# Antibody side chains against a bacterial helix-turn-helix protein

The target was a bacterial helix-turn-helix domain-containing protein.

Target sequence: MQTQRDPDYYDRLIDEKEAASYLCYSVRALQNWRVRGGGPLFIKVSGRSVRYTRRDLQQWIADKRVANTGAALS

Starting antibody Fv, with VH and VL each numbered sequentially: VH: QVQLQESGPGLVKPSQTLSLTCSFSGFRFSINYMGVGWIRQPSGKGLEWLAYIFWDDDKFYNPSLKSRLTISKDTSKNQVSLKITSVTAADTAVYFCARGGSFYFRYWGQGTLVTVSS VL: DIQMTQSTSSLSASVGDRVTITCRASQRLGYYLAWYQQKPGKAVKLLIYYASILQSGVPSRFSGSGSGTDYTLTISSLQQEDFATYFCQQYRHFLLTFGQGTKLEIK

Here is the predicted structure of the unmutated complex.
């Protein structure tokens, strides 16, 4: 429903709090992945700010967790 | 429908400050979580990104021009402004404002020509 | 800084031709790549975003591909209204940069 009102819903830049909420992970989990690797893609902007997109979060879920989700769908 | 329109002085003398305004409709920063950017194009040349302002007032500038650029927004007027200080002939270009949700630009204005001439 | 190179500045083609325009990045972009169409006297039009996703209202003869440093825009059957200048743009890094443009002209 929200994607129908906002064609940029999946591509707009969101902060780490919104990204964590979208993934149902903690902000701490995202922060840890940015240090260790293996998390979703992020864009480092000026200063210490990071941004995500929902498209990249979905792609990361698909790459890391789809085998389990795919089995549920089929 | 999303619409953007640039307005500017047309002609500016060297060393002065160039001020541009982008007026837009069909979106609002706080509701649509949008950003507005400025891009310029000298005659017969490519596109150069200048600045971008996001709904939470986060701002990004082209580093080669950063010392001369100031971007701001007025959410009550649905306007974004760009100032360029100490202009030279190299600043002569068509100036576009454009809206994006990410760092690409989904909707563009028609552009406004600014000529810097002594 | 990420430099974008469109090695062909001008390309001649006829209506009905299959046309491919290329864009190379100095660093890996993943899918953070957009394509634009510019015609004289008109607003710039977004064609492709996220390397391959077609913007709403853009004809299906347009397609994009690439996920590393080499990207292509393809027009499968060129139409009269497609003669224009085409720019790629990277948005992986905050310094947003464009290719120099490829002008598609009537042969």
């Amino acid at each position: 429903m929200q994607t129908q009102r906002d064609p940029d819903y999946y591509d707009r830049l969101i902060d780490e709090k919104e990204a964590a909420s979208y993934l149902c992970y903690s902000v701490r989990a995202l922060q840890n992945w940015r240090v260790r690797g293996g998390g979703p893609l992020f864009i480092k902007v000026s200063g210490r700010s990071v941004r995500y997109t929902r498209r990249d979060l979905q792609q990361w879920i698909a790459d890391k967790r789809v085998a389990n989700t795919g089995a549920a769908l089929s | 429908q999303v619409q953007l329109q640039e307005s500017g002085p047309g002609l500016v003398k060297p060393s002065q400050t160039l001020s541009l305004t982008c007026s837009f409709s069909g979106f609002r920063f706080s509701i649509n979580y949008m950003g507005v950017g400025w891009i310029r194009q000298p005659s017969g040349k490519g596109l150069e990104w200048l600045a971008y302002i996001f709904w939470d007032d986060d701002k990004f500038y082209n580093p080669s021009l950063k010392s001369r650029l100031t971007i701001s927004k007025d959410t009550s007027k649905n306007q974004v402004s760009l100032k360029i200080t100490s202009v030279t002939a190299a600043d002569t270009a068509v100036y576009f404002c454009a809206r994006g949700g990410s760092f690409y630009f989904r909707y563009w204005g028609q552009g406004t020509l600014v000529t810097v001439s002594s | 800084d990420i430099q974008m190179t469109q090695s062909t500045s001008s390309l001649s083609a006829s209506v009905g031709d299959r046309v491919t325009i290329t864009c190379r990045a100095s660093q890996r972009l993943g899918y953070y790549l957009a394509w634009y169409q510019q015609k004289p006297g008109k607003a710039v039009k977004l064609l492709i975003y996220y390397a391959s996703i077609l913007q709403s209202g853009v004809p299906s003869r347009f397609s994009g591909s690439g996920s590393g440093t080499d990207y292509t825009l393809t027009i499968s059957s060129l139409q009269q209204e497609d003669f224009a200048t085409y720019f790629c743009q990277q948005y992986r890094h905050f310094l947003l940069t464009f290719g120099q443009g490829t002008k598609l002209e009537i042969k």

All structures and effects on binding described here were computed, and none was measured in an experiment.

## The VH loops and the VL side of the site

For the VH Tyr33Lys + VH Phe60Asn mutant, predicted affinity held steady against the starting design. VH Tyr33 had packed on target Arg12, whereas the lysine only grazed target Arg12 and Glu18. VH Asn60 kept the phenylalanine's contact with target Val45 and added a hydrogen bond to the backbone of target Ser46. A loss and a gain may have cancelled, and neither change was kept.

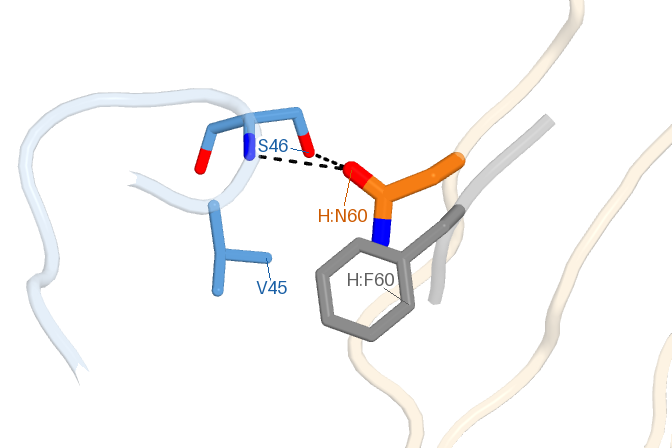
VH Phe60Asn beside target Val45 and Ser46, with the old side chain gray, the new one orange and target residues blue. Only one of the repeated predictions is pictured each time, with dashes for its possible hydrogen bonds; the text goes by what most predictions agree on, which may be fewer bonds.

In the model, VL Arg92Val appeared to leave the antibody no better or worse at binding. Neither side chain made lasting contact with the target, which probably explains why the positive charge was dispensable. The change was not retained.

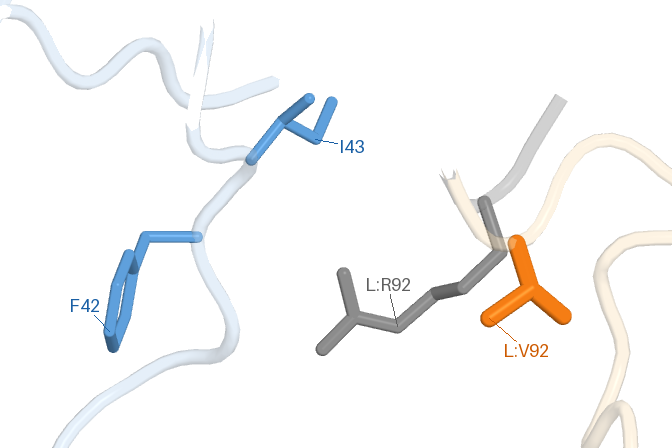
VL Arg92Val with target Phe42 and Ile43.

Judged against the starting design, VH Tyr33Leu + VL Tyr49Pro diminished predicted binding. VH Tyr33 had rested on target Arg12 and VL Tyr49 on target Asp11, but the mutant could not be placed reliably on the target. Proline restricts the backbone and lacks an amide hydrogen, so it may have disturbed the VL framework, although its effect was not separated from the leucine's.

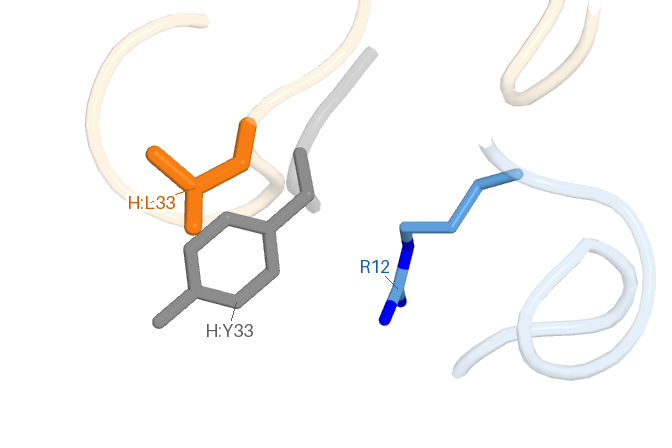
VH Tyr33Leu near target Arg12, with the mutant laid onto the earlier design's pose.

Modelled binding after VL Ile53Asp was about the same. The isoleucine had packed on Arg55 in a target helix, and the aspartate formed a salt bridge with that residue. Pairing charges means stripping some water from both, so the bridge may have been worth no more than the packing it replaced. The starting design remained the best design so far.

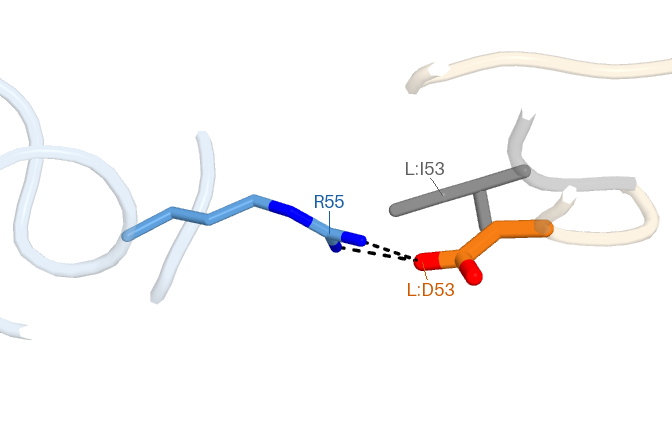
VL Ile53Asp beside target Arg55.

## CDR-H3 and the neighboring VL residues

The computed outcome of VH Gly100Leu + VH Gly101Ser was positive for binding. VH position 100 had no lasting target contact before or after. VH Gly101 had made a backbone-to-backbone hydrogen bond with target Leu13, while the serine bonded to target Asp8. Elsewhere, VH Arg106 gained a hydrogen bond to the backbone of target Pro7, VL Tyr50 gained one to target Gln59, and VH Asp58 lost its salt bridge with target Arg51.

A serine hydroxyl suits a carboxylate, and replacing flexible glycines may also have steadied the loop, but neither change was tested alone. Both were carried forward in the new best design so far.

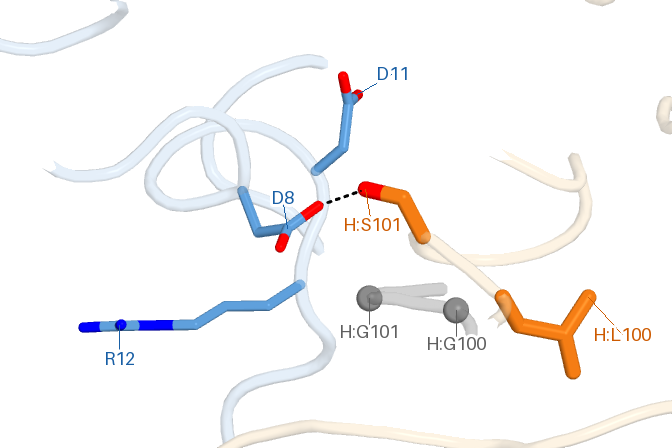
VH Gly100Leu + VH Gly101Ser with target Asp8, Asp11 and Arg12.

For VH Tyr104His + VL Tyr49Trp, predicted affinity declined. VH Tyr104 had packed against target Asp11 and hydrogen-bonded to it, while VL Tyr49 by now only brushed target Asp11 and Arg55. The mutant's position on the target was too uncertain to assign contacts. The shorter histidine may have failed to reach the aspartate, or the bulky tryptophan may have crowded its neighbors.

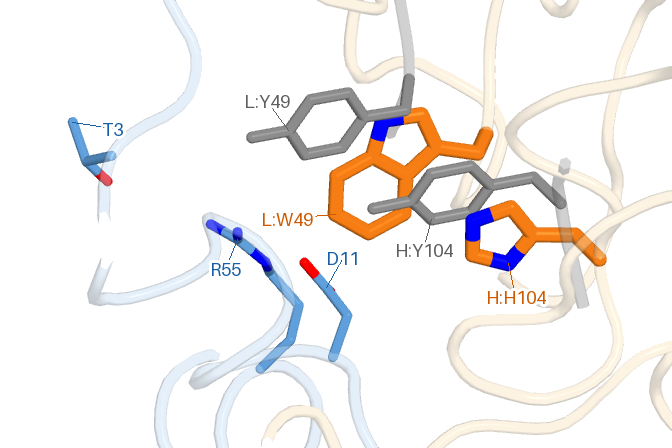
VH Tyr104His + VL Tyr49Trp with target Thr3, Asp11 and Arg55.

In the model, VL Ile53Ala appeared to make the antibody a poorer binder. The isoleucine's light touch on target Arg55 disappeared with alanine. Since aspartate had been tolerated here in the starting design, the position seemed to favor a side chain able to reach the arginine, whether by packing or by charge.

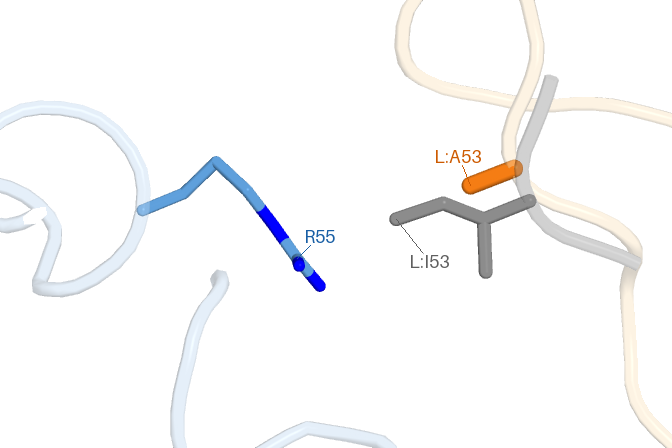
VL Ile53Ala near target Arg55.

Compared with the best design so far, VH Phe103Asp greatly diminished predicted binding. The phenylalanine had lain against target Leu13 and Ile43, and no dependable bound arrangement emerged for the mutant. These target loop residues offered a hydrophobic surface well suited to an aromatic ring. Aspartate probably both removed that packing and brought a charge to a surface unable to compensate for it.

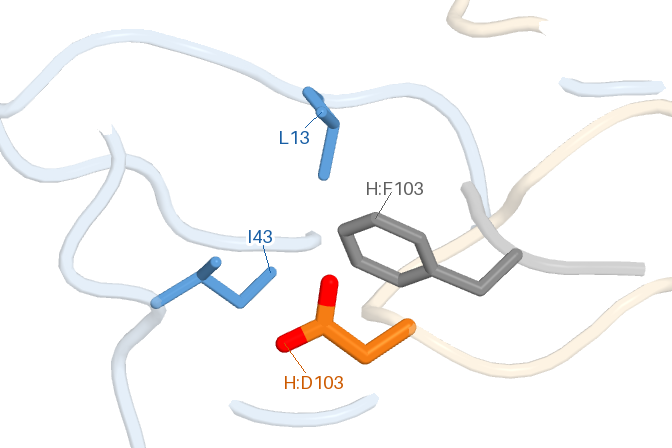
VH Phe103Asp with target Leu13 and Ile43.

## The target loop from Pro7 to Leu13

Expected binding after VH Tyr33Arg was essentially unchanged. The arginine packed on target Arg12 as the tyrosine had, which is plausible because flat guanidinium groups can stack despite their like charges. VH Met34 gained packing on target Arg12, while VH Arg106 lost its hydrogen bond to the backbone of target Pro7. An aromatic ring seemed unnecessary at VH position 33, but the tyrosine stayed.

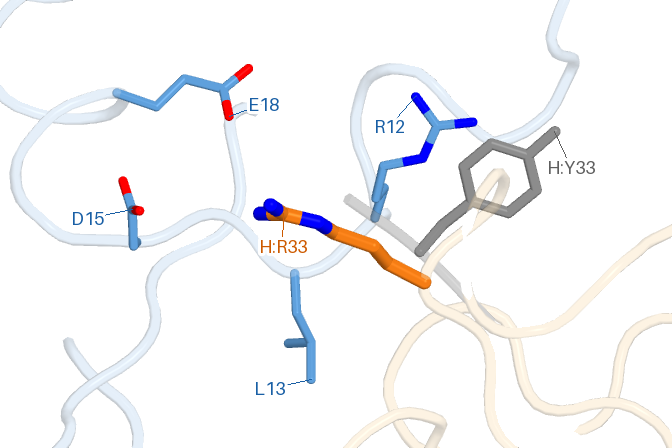
VH Tyr33Arg with target Arg12, Leu13, Asp15 and Glu18.

VH Met34Val + VH Phe54Val came out negative for computed binding. VH Met34 had packed on target Asp8, which the valine scarcely reached, and the contact of VH Phe54 with target Leu13 vanished. VH Asp58 regained its salt bridge with target Arg51, but VL Tyr31 and VL Tyr50 lost their hold on target Gln59. Valine was probably too short at one or both positions, showing why hydrophobic residues are not always interchangeable.

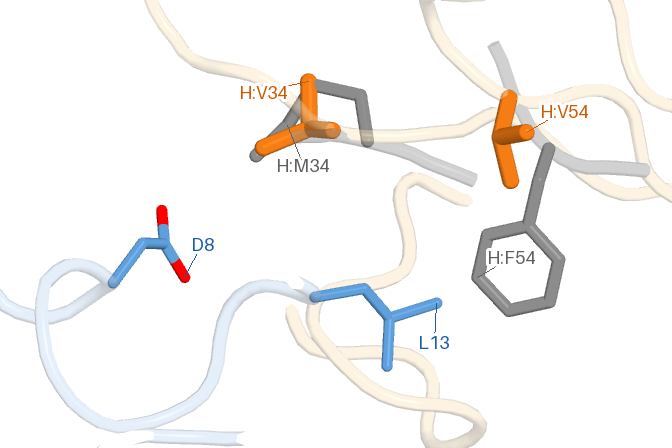
VH Met34Val + VH Phe54Val with target Asp8 and Leu13.

For the VH Arg106Phe mutant, predicted affinity fell. The phenylalanine packed on target Pro7 and Asp8, but could not reproduce the arginine's hydrogen bond to the proline backbone or its salt bridge with the aspartate. VH Tyr104 also lost its hydrogen bond to target Asp11, VL contacts with target Gln59 disappeared, and VH Arg99 came close to the like charge of target Arg12.

New packing of VH Ser101 on target Asp8 and a restored bridge from VH Asp58 to target Arg51 evidently did not compensate. VH position 106 appeared to need polar interactions as well as bulk.

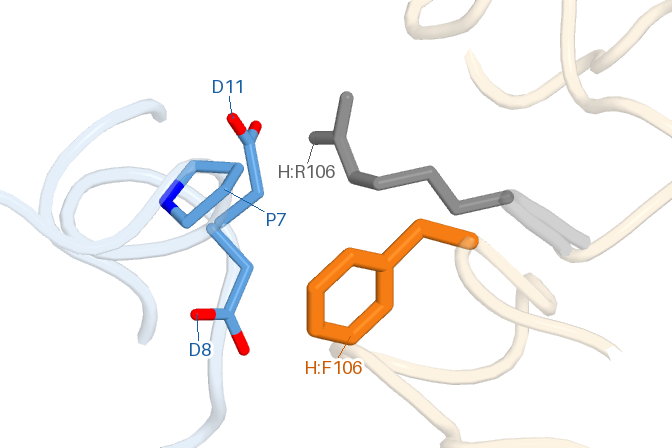
VH Arg106Phe with target Pro7, Asp8 and Asp11.

## The surface around target Ile43 and Val45

In the model, VL Phe94Leu appeared to leave the antibody better at binding. The phenylalanine had made no consistent target contact, whereas the leucine settled against target Ile43 and Val45, although VL Tyr31 lost its packing on target Gln59. The smaller, branched side chain probably fitted this hydrophobic patch in a way the rigid ring could not. The change joined the best design so far.

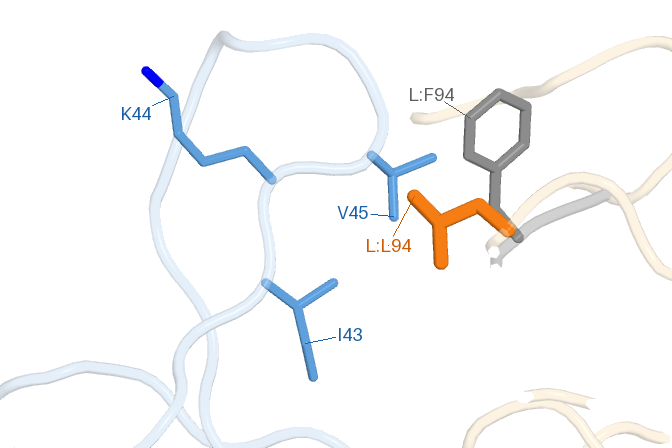
VL Phe94Leu with target Ile43, Lys44 and Val45.

Judged against that design, VH Asp56Phe conferred no clear change in predicted binding. A salt bridge with target Arg51 gave way to packing on target Leu13 and Val45, and the antibody shifted on the target. VH Tyr33 gained packing on target Arg12, and VH Asp58 gained a hydrogen bond to the backbone of target Ser46. Meanwhile, packing was lost between VH Met34 and target Asp8, and between VH Trp55 and target Leu13 and Arg51. The exchanges apparently balanced, and the aspartate was retained.

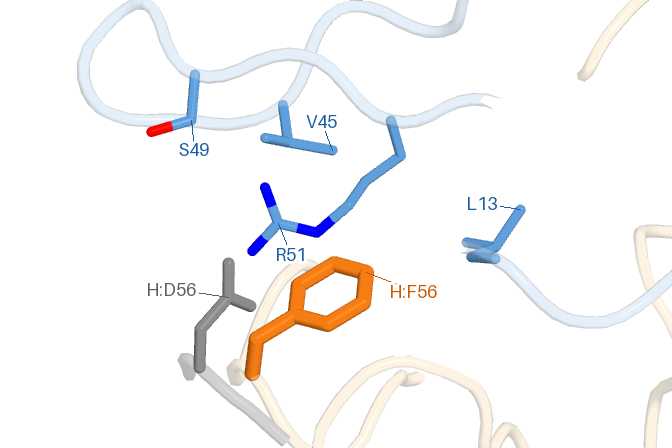
VH Asp56Phe with target Leu13, Val45, Ser49 and Arg51.

## CDR-H1 and the surrounding contacts

Predicted binding after VH Asn32Asp + VL Leu29Ile was stronger. VH residue 32 only skimmed target Arg12 in either form, and VL residue 29 had no stable target contact, so the contacts did not explain the gain. Longer-range attraction between the aspartate and the arginine was one possibility, and a subtle adjustment of CDR-L1 was another. Both changes were carried forward.

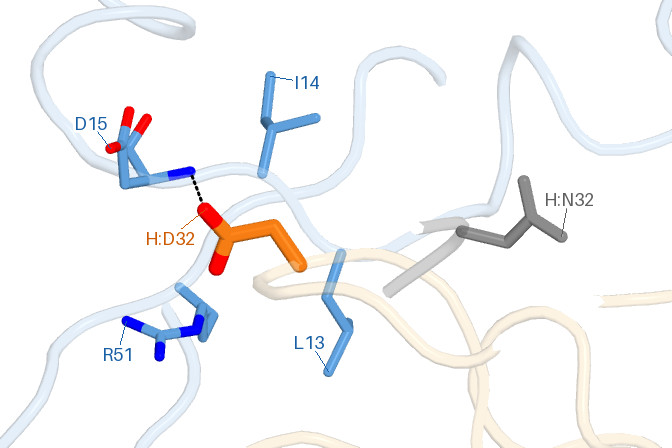
VH Asn32Asp with target Leu13, Ile14, Asp15 and Arg51, with the old binder laid onto the new pose.

Against the best design so far, VH Asp32Asn + VL Tyr49Trp was computed to be unfavorable for binding. The restored asparagine still only skimmed target Arg12. The tryptophan turned a marginal contact with target Asp11 into packing and a hydrogen bond, and VH Met34 gained packing on target Arg12. VH Ser102 traded packing on target Asp11 for a hydrogen bond to its backbone, while VL Leu94 lost target Ile43.

The lost charge or lost hydrophobic packing may have outweighed the new contacts. Every mutant that replaced VL Tyr49 fared worse, although each also carried another change.

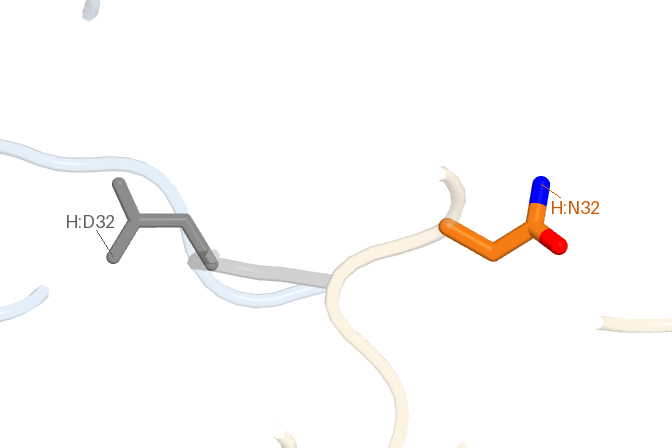
VH Asp32Asn, with the old binder laid onto the new pose and no target residue close enough to be drawn.

For VH Met34Lys + VH Asp58Asn, modelled affinity declined. The lysine replaced packing on target Asp8 with a salt bridge. VH Asn58 kept the hydrogen bonds to target Ser46 and the contact with target Val45, but no longer packed on the serine. VH Phe103 and VL Leu94 both lost their packing on target Val45. The new charge pair may not have repaid this loosening of the hydrophobic patch, though neither change could be blamed individually.

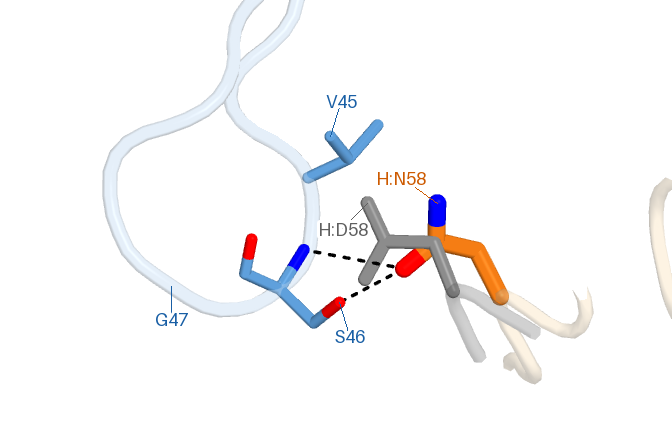
VH Asp58Asn with target Val45, Ser46 and Gly47.

## The interface as a whole

The best design overall carried VH Asn32Asp + VH Gly100Leu + VH Gly101Ser + VL Leu29Ile + VL Phe94Leu. It was predicted to bind far better than the starting design, and its interface was modelled with confidence.

Final sequence: VH: QVQLQESGPGLVKPSQTLSLTCSFSGFRFSIDYMGVGWIRQPSGKGLEWLAYIFWDDDKFYNPSLKSRLTISKDTSKNQVSLKITSVTAADTAVYFCARLSSFYFRYWGQGTLVTVSS VL: DIQMTQSTSSLSASVGDRVTITCRASQRIGYYLAWYQQKPGKAVKLLIYYASILQSGVPSRFSGSGSGTDYTLTISSLQQEDFATYFCQQYRHLLLTFGQGTKLEIK

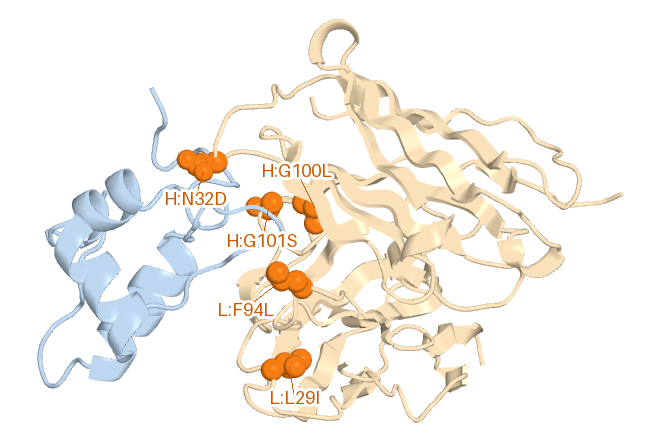
The whole final complex, with the target pale blue, the binder pale orange and the side chains that differ from the start as orange spheres.

The predictions favored well-fitted hydrophobic side chains over target Leu13, Ile43 and Val45. The clearest evidence came from VH Phe103 and VL Leu94, each tested by a single change, and VH Phe54 covered the same patch.

Around target Asp8 and Asp11, the favored design offered positive charges and hydrogen-bond donors. VH Arg99, Ser101 and Arg106 engaged target Asp8, with VH Met34 packed against it, while VH Tyr104 bonded to target Asp11. Elsewhere, VH Asp56 paired with target Arg51 and VH Asp58 bonded to target Ser46. On the target helix, VL Tyr32 met Asp56 and VL Tyr50 met Arg55. The paired changes that were kept had support only as pairs, while VH positions 33 and 56 and VL position 92 tolerated replacement without benefit.

The predictions argued most strongly against aspartate at VH position 103. They also disfavored phenylalanine in place of VH Arg106, alanine at VL position 53, and shortening VH Met34 and Phe54 together, with less certain evidence against replacing VL Tyr49. Exchanging packing for a salt bridge brought no predicted gain, so the models favored adding polar contacts only where the hydrophobic fit was preserved.